# Designing a binder for a Levilactobacillus lipoyl-binding domain-containing protein

The target is a lipoyl-binding domain-containing protein from Levilactobacillus.

Target sequence: MWWEQRHAIYRLGITSDAIQQLGKISFAELLVEPDQVLDQDQDILEVESDKTVQNFKTPFEGTVVDVNHFLVENPDAINSNRQLENWVLDIRIDFD

Starting binder sequence: QSPFLYIVVFSLFLYRPANGLEELMESAGIDDEEFDKQFEDMMSLMAKLEKAMDYDEEDGVVVMKDEEGIKLVREFLKFFKKLNREIIKAANQ

Co-folded model of the target and the binder:
């Protein structure tokens, strides 16, 4: 490895713009679990609202480090503008 | 277009060359002109990433909230992985 950092960890969450488009959230389901290897554009979360069913996809390939179980248990957390509450998962991207 | 915008936490977002990287690449016989071009392209992309990042003081994290910034992260990761593999391959020859 030519860089000081050997991997990157990104936290993925739902933006306020996406939340506004969704409307009132009634159901959320995490489609992935820790240690799972993800492909780019793989579905990671399904959300059901008054208006639609929306799947969210990872923009990165990598390995799931952690998931926000609180989000599934409390779908109202998706409507929060707090990144500590409305995050979905942490993904690790290895440079090796 | 995509309703999914991402909050990206760069907990160790210090993408910088290891000490002696340029000397190591030169000793490995890597073409100076090709290296300079790829290094310049990488530094340009890193500068764009830095401009797209926002520091969230309330949560103490660095975030990237727009689709353009997420695209830049994807481009950087692809470019960085490719460059790193080429340097390692050349250094092992």
């Amino acid at each position: 490895m030519w860089w000081e950092q050997r991997h990157a960890i990104y936290r993925l969450g739902i933006t306020s713009d996406a939340i506004q488009q969704l409307g009132k959230i009634s159901f959320a389901e995490l489609l992935v679990e820790p240690d799972q290897v993800l492909d780019q554009d793989q579905d990671i979360l399904e959300v059901e609202s008054d208006k639609t069913v929306q799947n969210f996809k990872t923009p990165f390939e990598g390995t799931v480090v952690d998931v926000n179980h609180f989000l599934v248990e409390n779908p109202d957390a998706i409507n929060s503008n707090r990144q500590l509450e409305n995050w979905v998962l942490d993904i690790r991207i290895d440079f090796d | 277009q995509s309703p999914f915008l991402y909050i990206v936490v760069f907990s160790l977002f210090l993408y910088r060359p290891a000490n002696g990287l340029e000397e190591l690449m030169e000793s490995a016989g890597i073409d100076d002109e090709e290296f300079d071009k790829q290094f310049e392209d990488m530094m340009s992309l890193m500068a764009k990433l830095e401009k797209a990042m926002d520091y969230d003081e309330e949560d103490g994290v660095v975030v990237m909230k727009d689709e353009e910034g997420i695209k830049l992260v994807r481009e950087f990761l692809k470019f960085f992985k490719k460059l790193n593999r080429e340097i390692i391959k050349a250094a092992n020859q």

Every structure and binding outcome described here is computed, not measured.

## The binder's first strand and third helix

Do I to P at position 7, F to M at 13 and R to Y at 74 favor predicted binding or disfavor it? They disfavor it, and the starting binder remains the running best. No reliable pose emerges. Binder I7 lay against target G13, while binder R74 hydrogen-bonded to the backbone of target P59. Proline lacks a backbone NH and may disrupt the strand, though the three mutations cannot be separated.

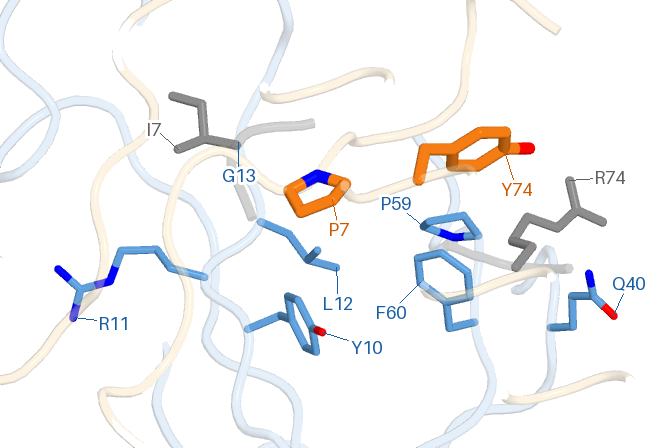
I to P at 7 and R to Y at 74 near target G13, P59 and F60, with old side chains gray, new ones orange and target residues blue. Throughout, dashed lines are the polar contacts of just the one model drawn; the description keeps to bonds found in a majority of the models.

Should L to F at position 5, S to P at 11, R to Q at 74 and N to Y at 84 count as a predicted gain in binding? Yes, and this becomes the running best. The pose shifts. Where binder L5 only grazed the target, F5 nestles against target I14, I44, F56, K57 and P59, a largely hydrophobic patch that plausibly suits a ring. Binder Q74 keeps the bond to target P59, and binder Y84 trades target W2 for R6, F95 and D96.

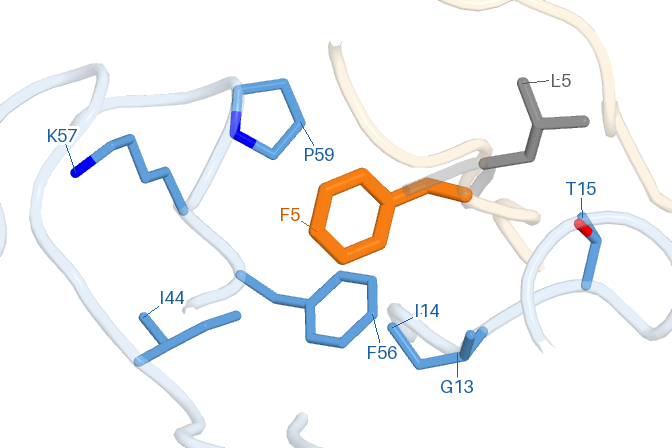
L to F at 5 beside target I14, I44, F56 and P59.

Do Y to R at position 6 and Q to L at 74 leave predicted affinity intact? Yes, it is about the same, so the running best stays. Like the tyrosine, binder R6 pairs its backbone with target G13 and hydrogen-bonds to target Q83 and N86. Binder L74 loses the bond to target P59 but still touches F60, suggesting that bond is dispensable here.

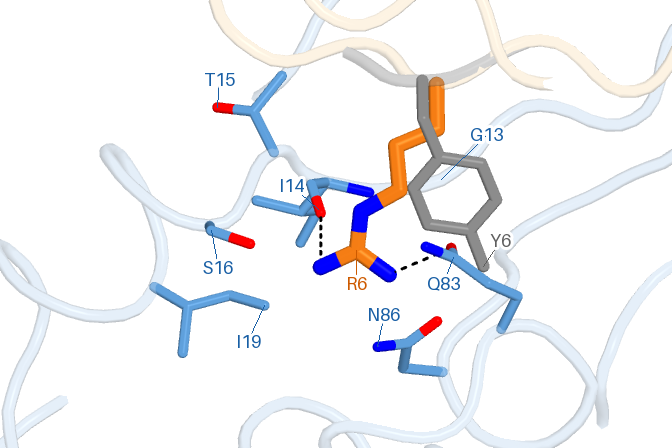
Y to R at 6 beside target G13, I14, Q83 and N86.

Is binding expected to benefit or suffer from F to Y at position 13, E to R at 58, K to Y at 65 and L to Q at 77? It suffers badly, with no dependable pose. Binder L77 sat against target Y10, F60 and I93, where a polar glutamine seems ill suited. Binder R58 could also repel nearby target R82.

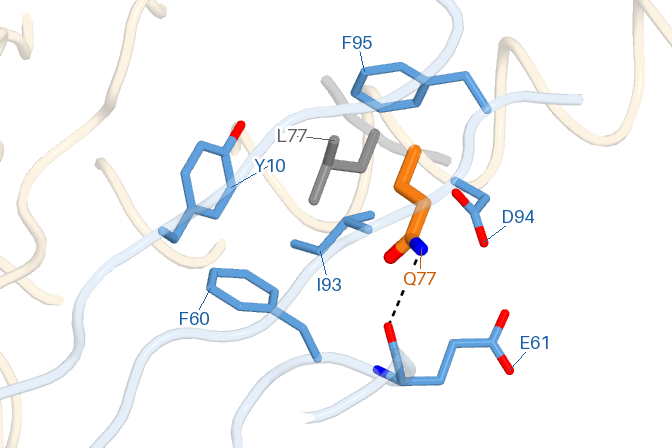
L to Q at 77 near target Y10, F60 and I93.

## The opening loop and strand

Do F to D at position 4 and P to L at 17 make a predicted gain-of-binding variant? No, it loses binding. Binder D4 retains the backbone pairing with target T15 and adds contact with F56, while binder L17 touches target F95 as the proline did. These contacts do not explain the loss.

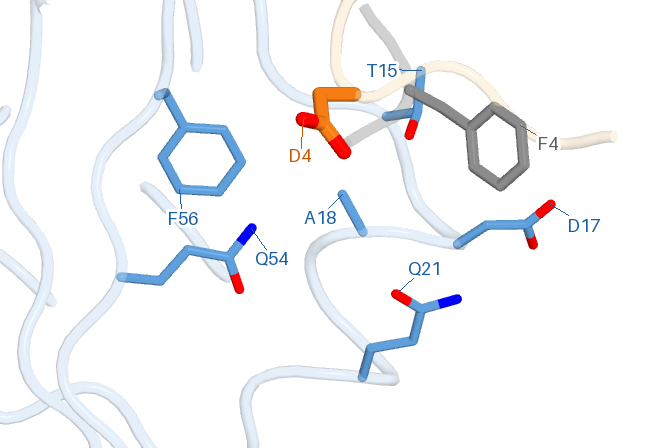
F to D at 4 beside target T15 and F56.

Does predicted affinity survive I to V at position 7 and K to S at 65? No, it drops sharply, and the pose becomes uncertain. Binder I7 rested on target Y10 and F60, and binder K65 only brushed target T15. Either mutation, or their combination, could be responsible.

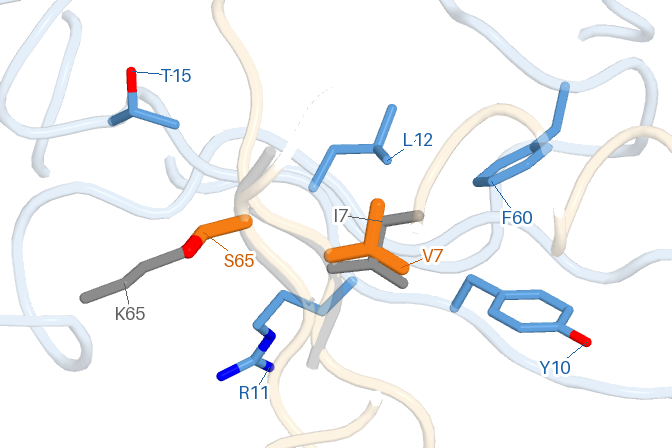
I to V at 7 and K to S at 65 near target Y10, T15 and F60.

Do I to L at position 7 and K to S at 65 help or hinder modelled binding? They hinder it. Binder L7 still meets target Y10 and F60, although binder Y84 loses its hydrogen bond to target R6. Serine at 65 is common to this design and the previous one, making it a suspect, but it is never tested alone.

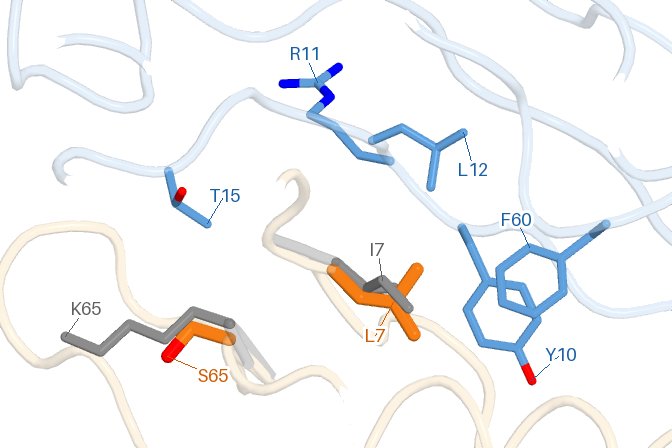
I to L at 7 and K to S at 65 near target Y10, T15 and F60.

Should F to D at position 4 and R to Y at 16 be considered a predicted gain? Yes, and both join the running best. Binder D4 again pairs with target T15 and touches F56. Binder Y16 skims target W2, where arginine had no stable contact. Since D4 also appeared in a losing design, the accompanying mutation seems to matter, though these slight contacts hardly show why.

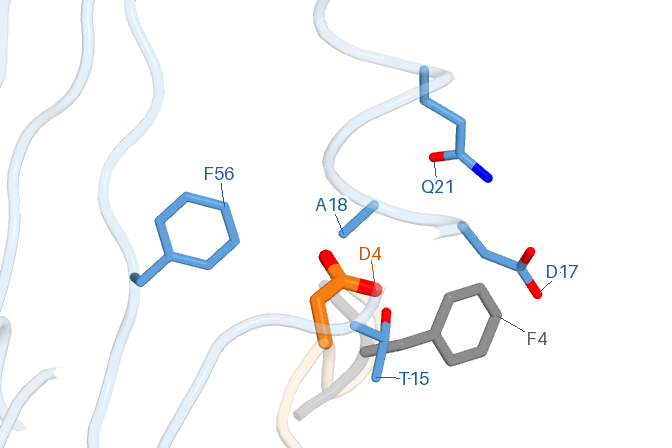
F to D at 4 beside target T15, A18 and F56.

Is predicted affinity unchanged by P to G at position 3 and I to V at 7? No, it actually increases, giving a new running best. Binder V7 keeps target Y10 and F60 and adds L12. Binder G3 makes no lasting contact, but its flexibility may let neighboring D4 form its extra hydrogen bond to target T15. Valine at 7 is therefore tolerated in this setting, despite the earlier loss alongside S65.

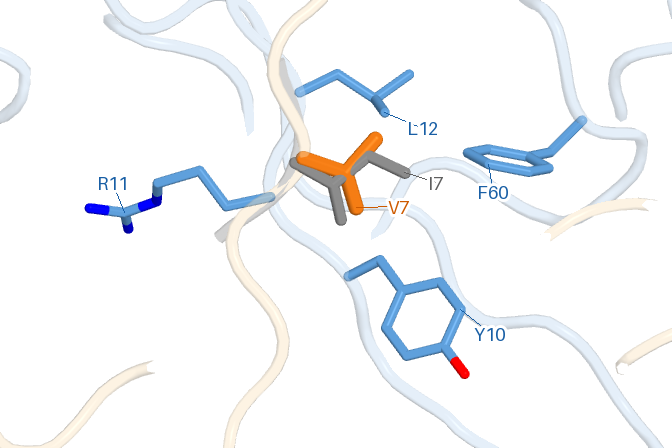
I to V at 7 beside target Y10, L12 and F60.

## The first helix and its neighbors

Do G to P at position 20 and V to N at 63 favor binding in the prediction? They strongly disfavor it. Binder P20 reaches target W3 and binder N63 hydrogen-bonds to target Q83, where the old residues made only glancing contact. Yet binder F13 loses target H7 and I9, perhaps because proline distorts the helix they share.

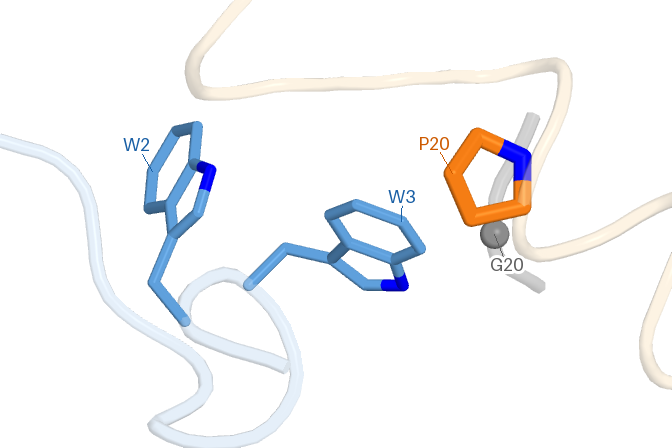
G to P at 20 beside target W2 and W3.

Are G to N at position 20 and V to I at 63 a predicted gain? No, binding weakens. Binder N20 settles against target W2, and binder I63 stays marginal at target Q83. Meanwhile binder F5, V7 and F13 lose target I14, L12 and H7, respectively. A side chain at 20 may nudge the binder out of place, although position 63 changes in both designs.

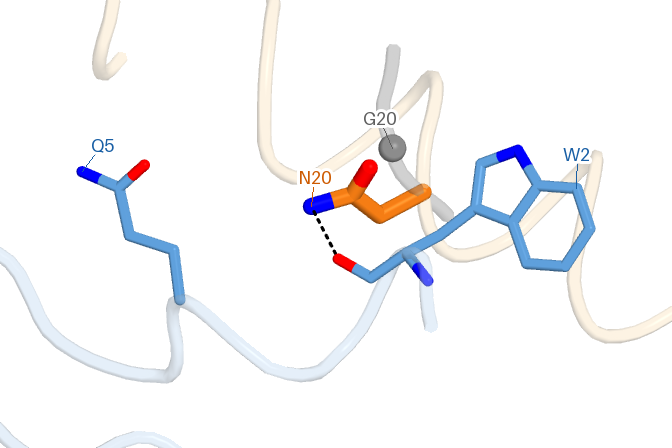
G to N at 20 beside target W2 and Q5.

Does modelled affinity hold with Y to H at position 6, V to L at 7, F to Y at 13 and F to L at 80? No, it drops. Binder H6 keeps target G13 and Q83 but gives up I14, T15, N86 and W87, perhaps for lack of reach. Binder L7 retains only target Y10, and binder Y13 moves from target H7, A8 and I9 to Q5. Binder L80 still touches target F95.

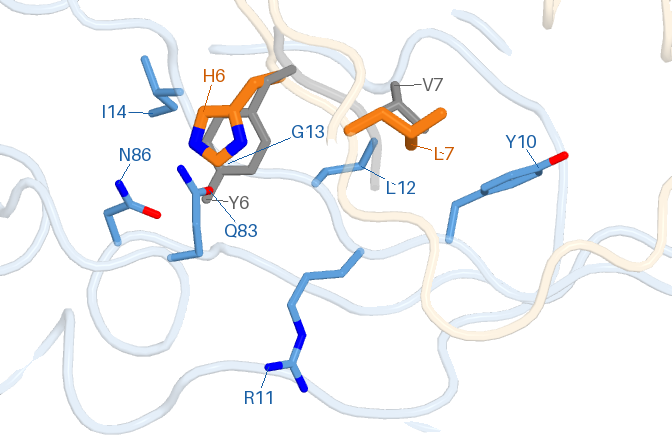
Y to H at 6 and V to L at 7 near target Y10, G13 and Q83.

## Around the target's aromatic residues and its R82 to E85 stretch

Do V to A at position 9 and L to R at 77 help or harm predicted binding? They harm it greatly, leaving no credible pose. Both original residues leaned on target Y10, and binder L77 also covered target F60 and I93. As with glutamine, a polar replacement at 77 probably mismatches this greasy surface, though neither is tested alone.

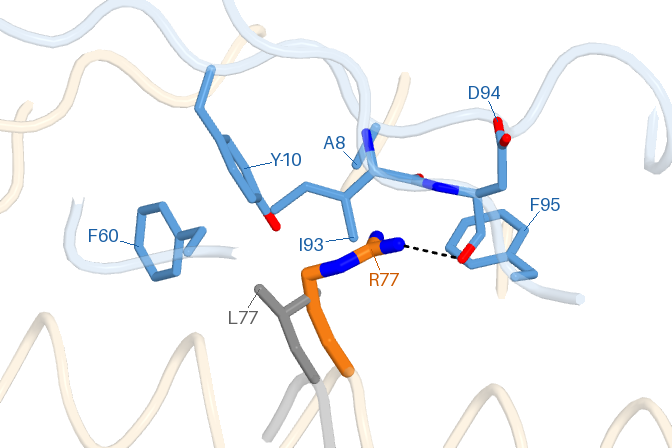
L to R at 77 near target Y10, F60 and I93.

Should F to P at position 10 and D to Y at 59 count as a computed gain? Yes, and this is the new running best. Binder D59 had no consistent partner, whereas Y59 lies against target L84 and hydrogen-bonds to E85, uses that suit tyrosine's ring and hydroxyl. Binder Y6 also picks up target L84. Binder P10 only grazes target I9, as before, but could stiffen its loop.

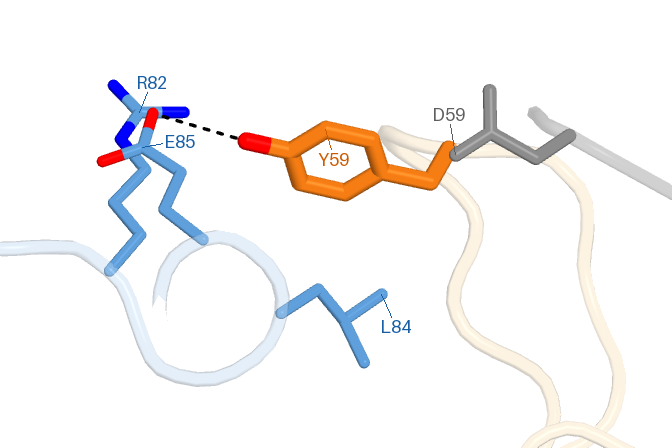
D to Y at 59 beside target R82, L84 and E85.

Do F to S at position 5 and I to K at 88 preserve predicted affinity? No, it falls steeply. Binder F5 contacted target L12, I14, I44, F56, K57 and P59, and the small serine scarcely reaches that patch. Binder K88 also brings a positive charge near target R6, where isoleucine had no regular contact. Lost packing and repulsion may both contribute.

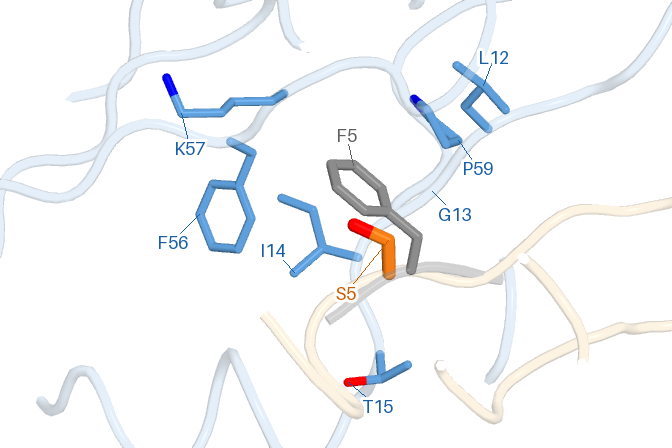
F to S at 5 near target L12, I14, F56 and P59.

Is modelled binding favored or disfavored by V to Y at position 8 and V to R at 73? It is heavily disfavored, and no trustworthy pose forms. Binder V8 paired its backbone with target R11, and binder V73 sat on target Y10 and F60. Tyrosine may crowd the strand pairing, while arginine puts a charge on a nonpolar surface.

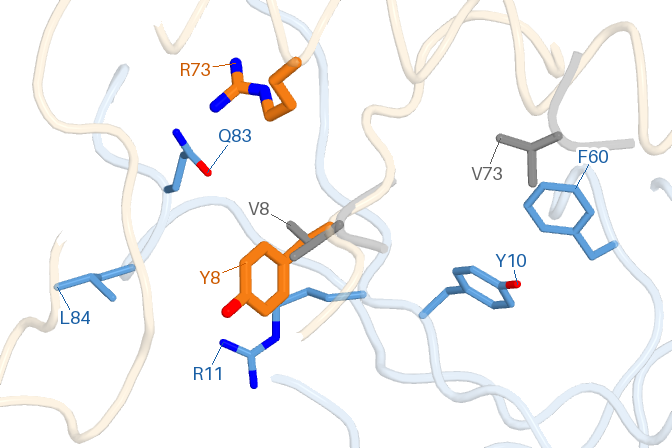
V to Y at 8 and V to R at 73 near target Y10, R11 and F60.

Do D to Y at position 4, Y to H at 6 and V to Y at 8 amount to a predicted gain? No, the loss is large. The three positions still touch target T15, G13 and R11, respectively, but all lose their backbone hydrogen bonds. The binder's strand apparently no longer pairs with the target.

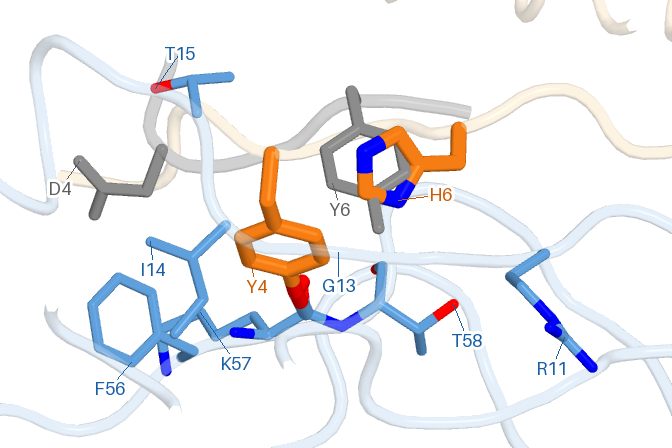
Y to H at 6 and D to Y at 4 near target G13 and T15, with the old binder laid onto the new pose.

Do P to L at position 17, I to L at 70 and V to F at 73 leave predicted affinity as it was? No, it increases, and all three are kept. Binder F73 keeps target Y10 and F60, plausibly offering these rings more surface than valine. Binder L70 retains target F60 but releases P59. Binder L17, previously part of a losing design, now brushes target W2, H7 and I93. No single mutation can claim the gain.

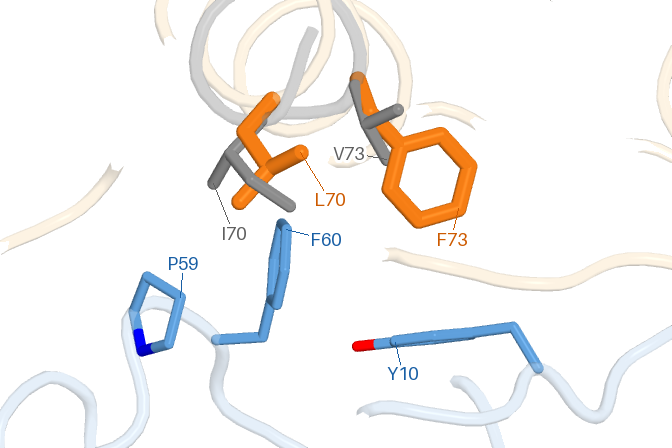
V to F at 73 and I to L at 70 beside target Y10, P59 and F60.

## The whole interface

That last design is the best overall, with a confidently modelled interface and far better predicted binding than the start.

Final binder sequence: QSGDFYVVVPPLFLYYLANGLEELMESAGIDDEEFDKQFEDMMSLMAKLEKAMDYDEEYGVVVMKDEEGLKLFQEFLKFFKKLYREIIKAANQ

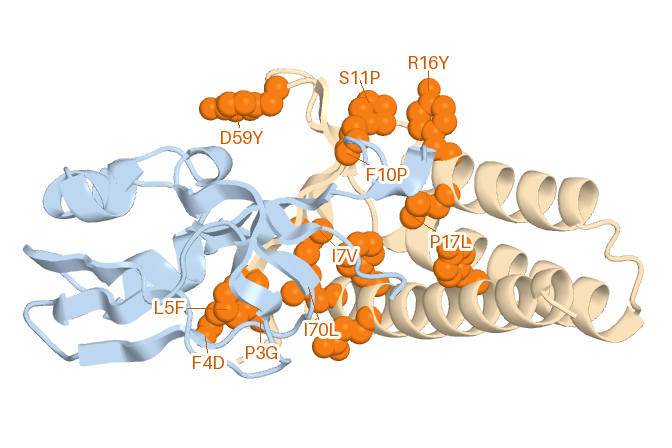
The final complex, with the target pale blue, the binder pale orange and side chains that differ from the start as orange spheres.

The predictions favor a binder strand whose positions 4, 6 and 8 pair with the backbone of target T15, G13 and R11. Binder position 5 suits an aromatic ring against target I14, I44 and F56. Position 6 suits a long hydrogen-bonding side chain such as tyrosine, with valine at 7 and 8.

They also favor hydrophobic binder residues at 70, 73 and 77 over the patch formed by target Y10, F60 and I93, with aromatics at 80 and 84 against target F95. At the edges, binder Y59 covers target L84, while binder E58 and K81 form salt bridges with target R82 and E61.

Although these mutations always come with others, the predictions argue against polar or charged residues at binder positions 73 and 77, serine at 5 or 65, histidine at 6, proline at 7, tyrosine at 8, replacing G20, and positive charge beside target R6 or R82.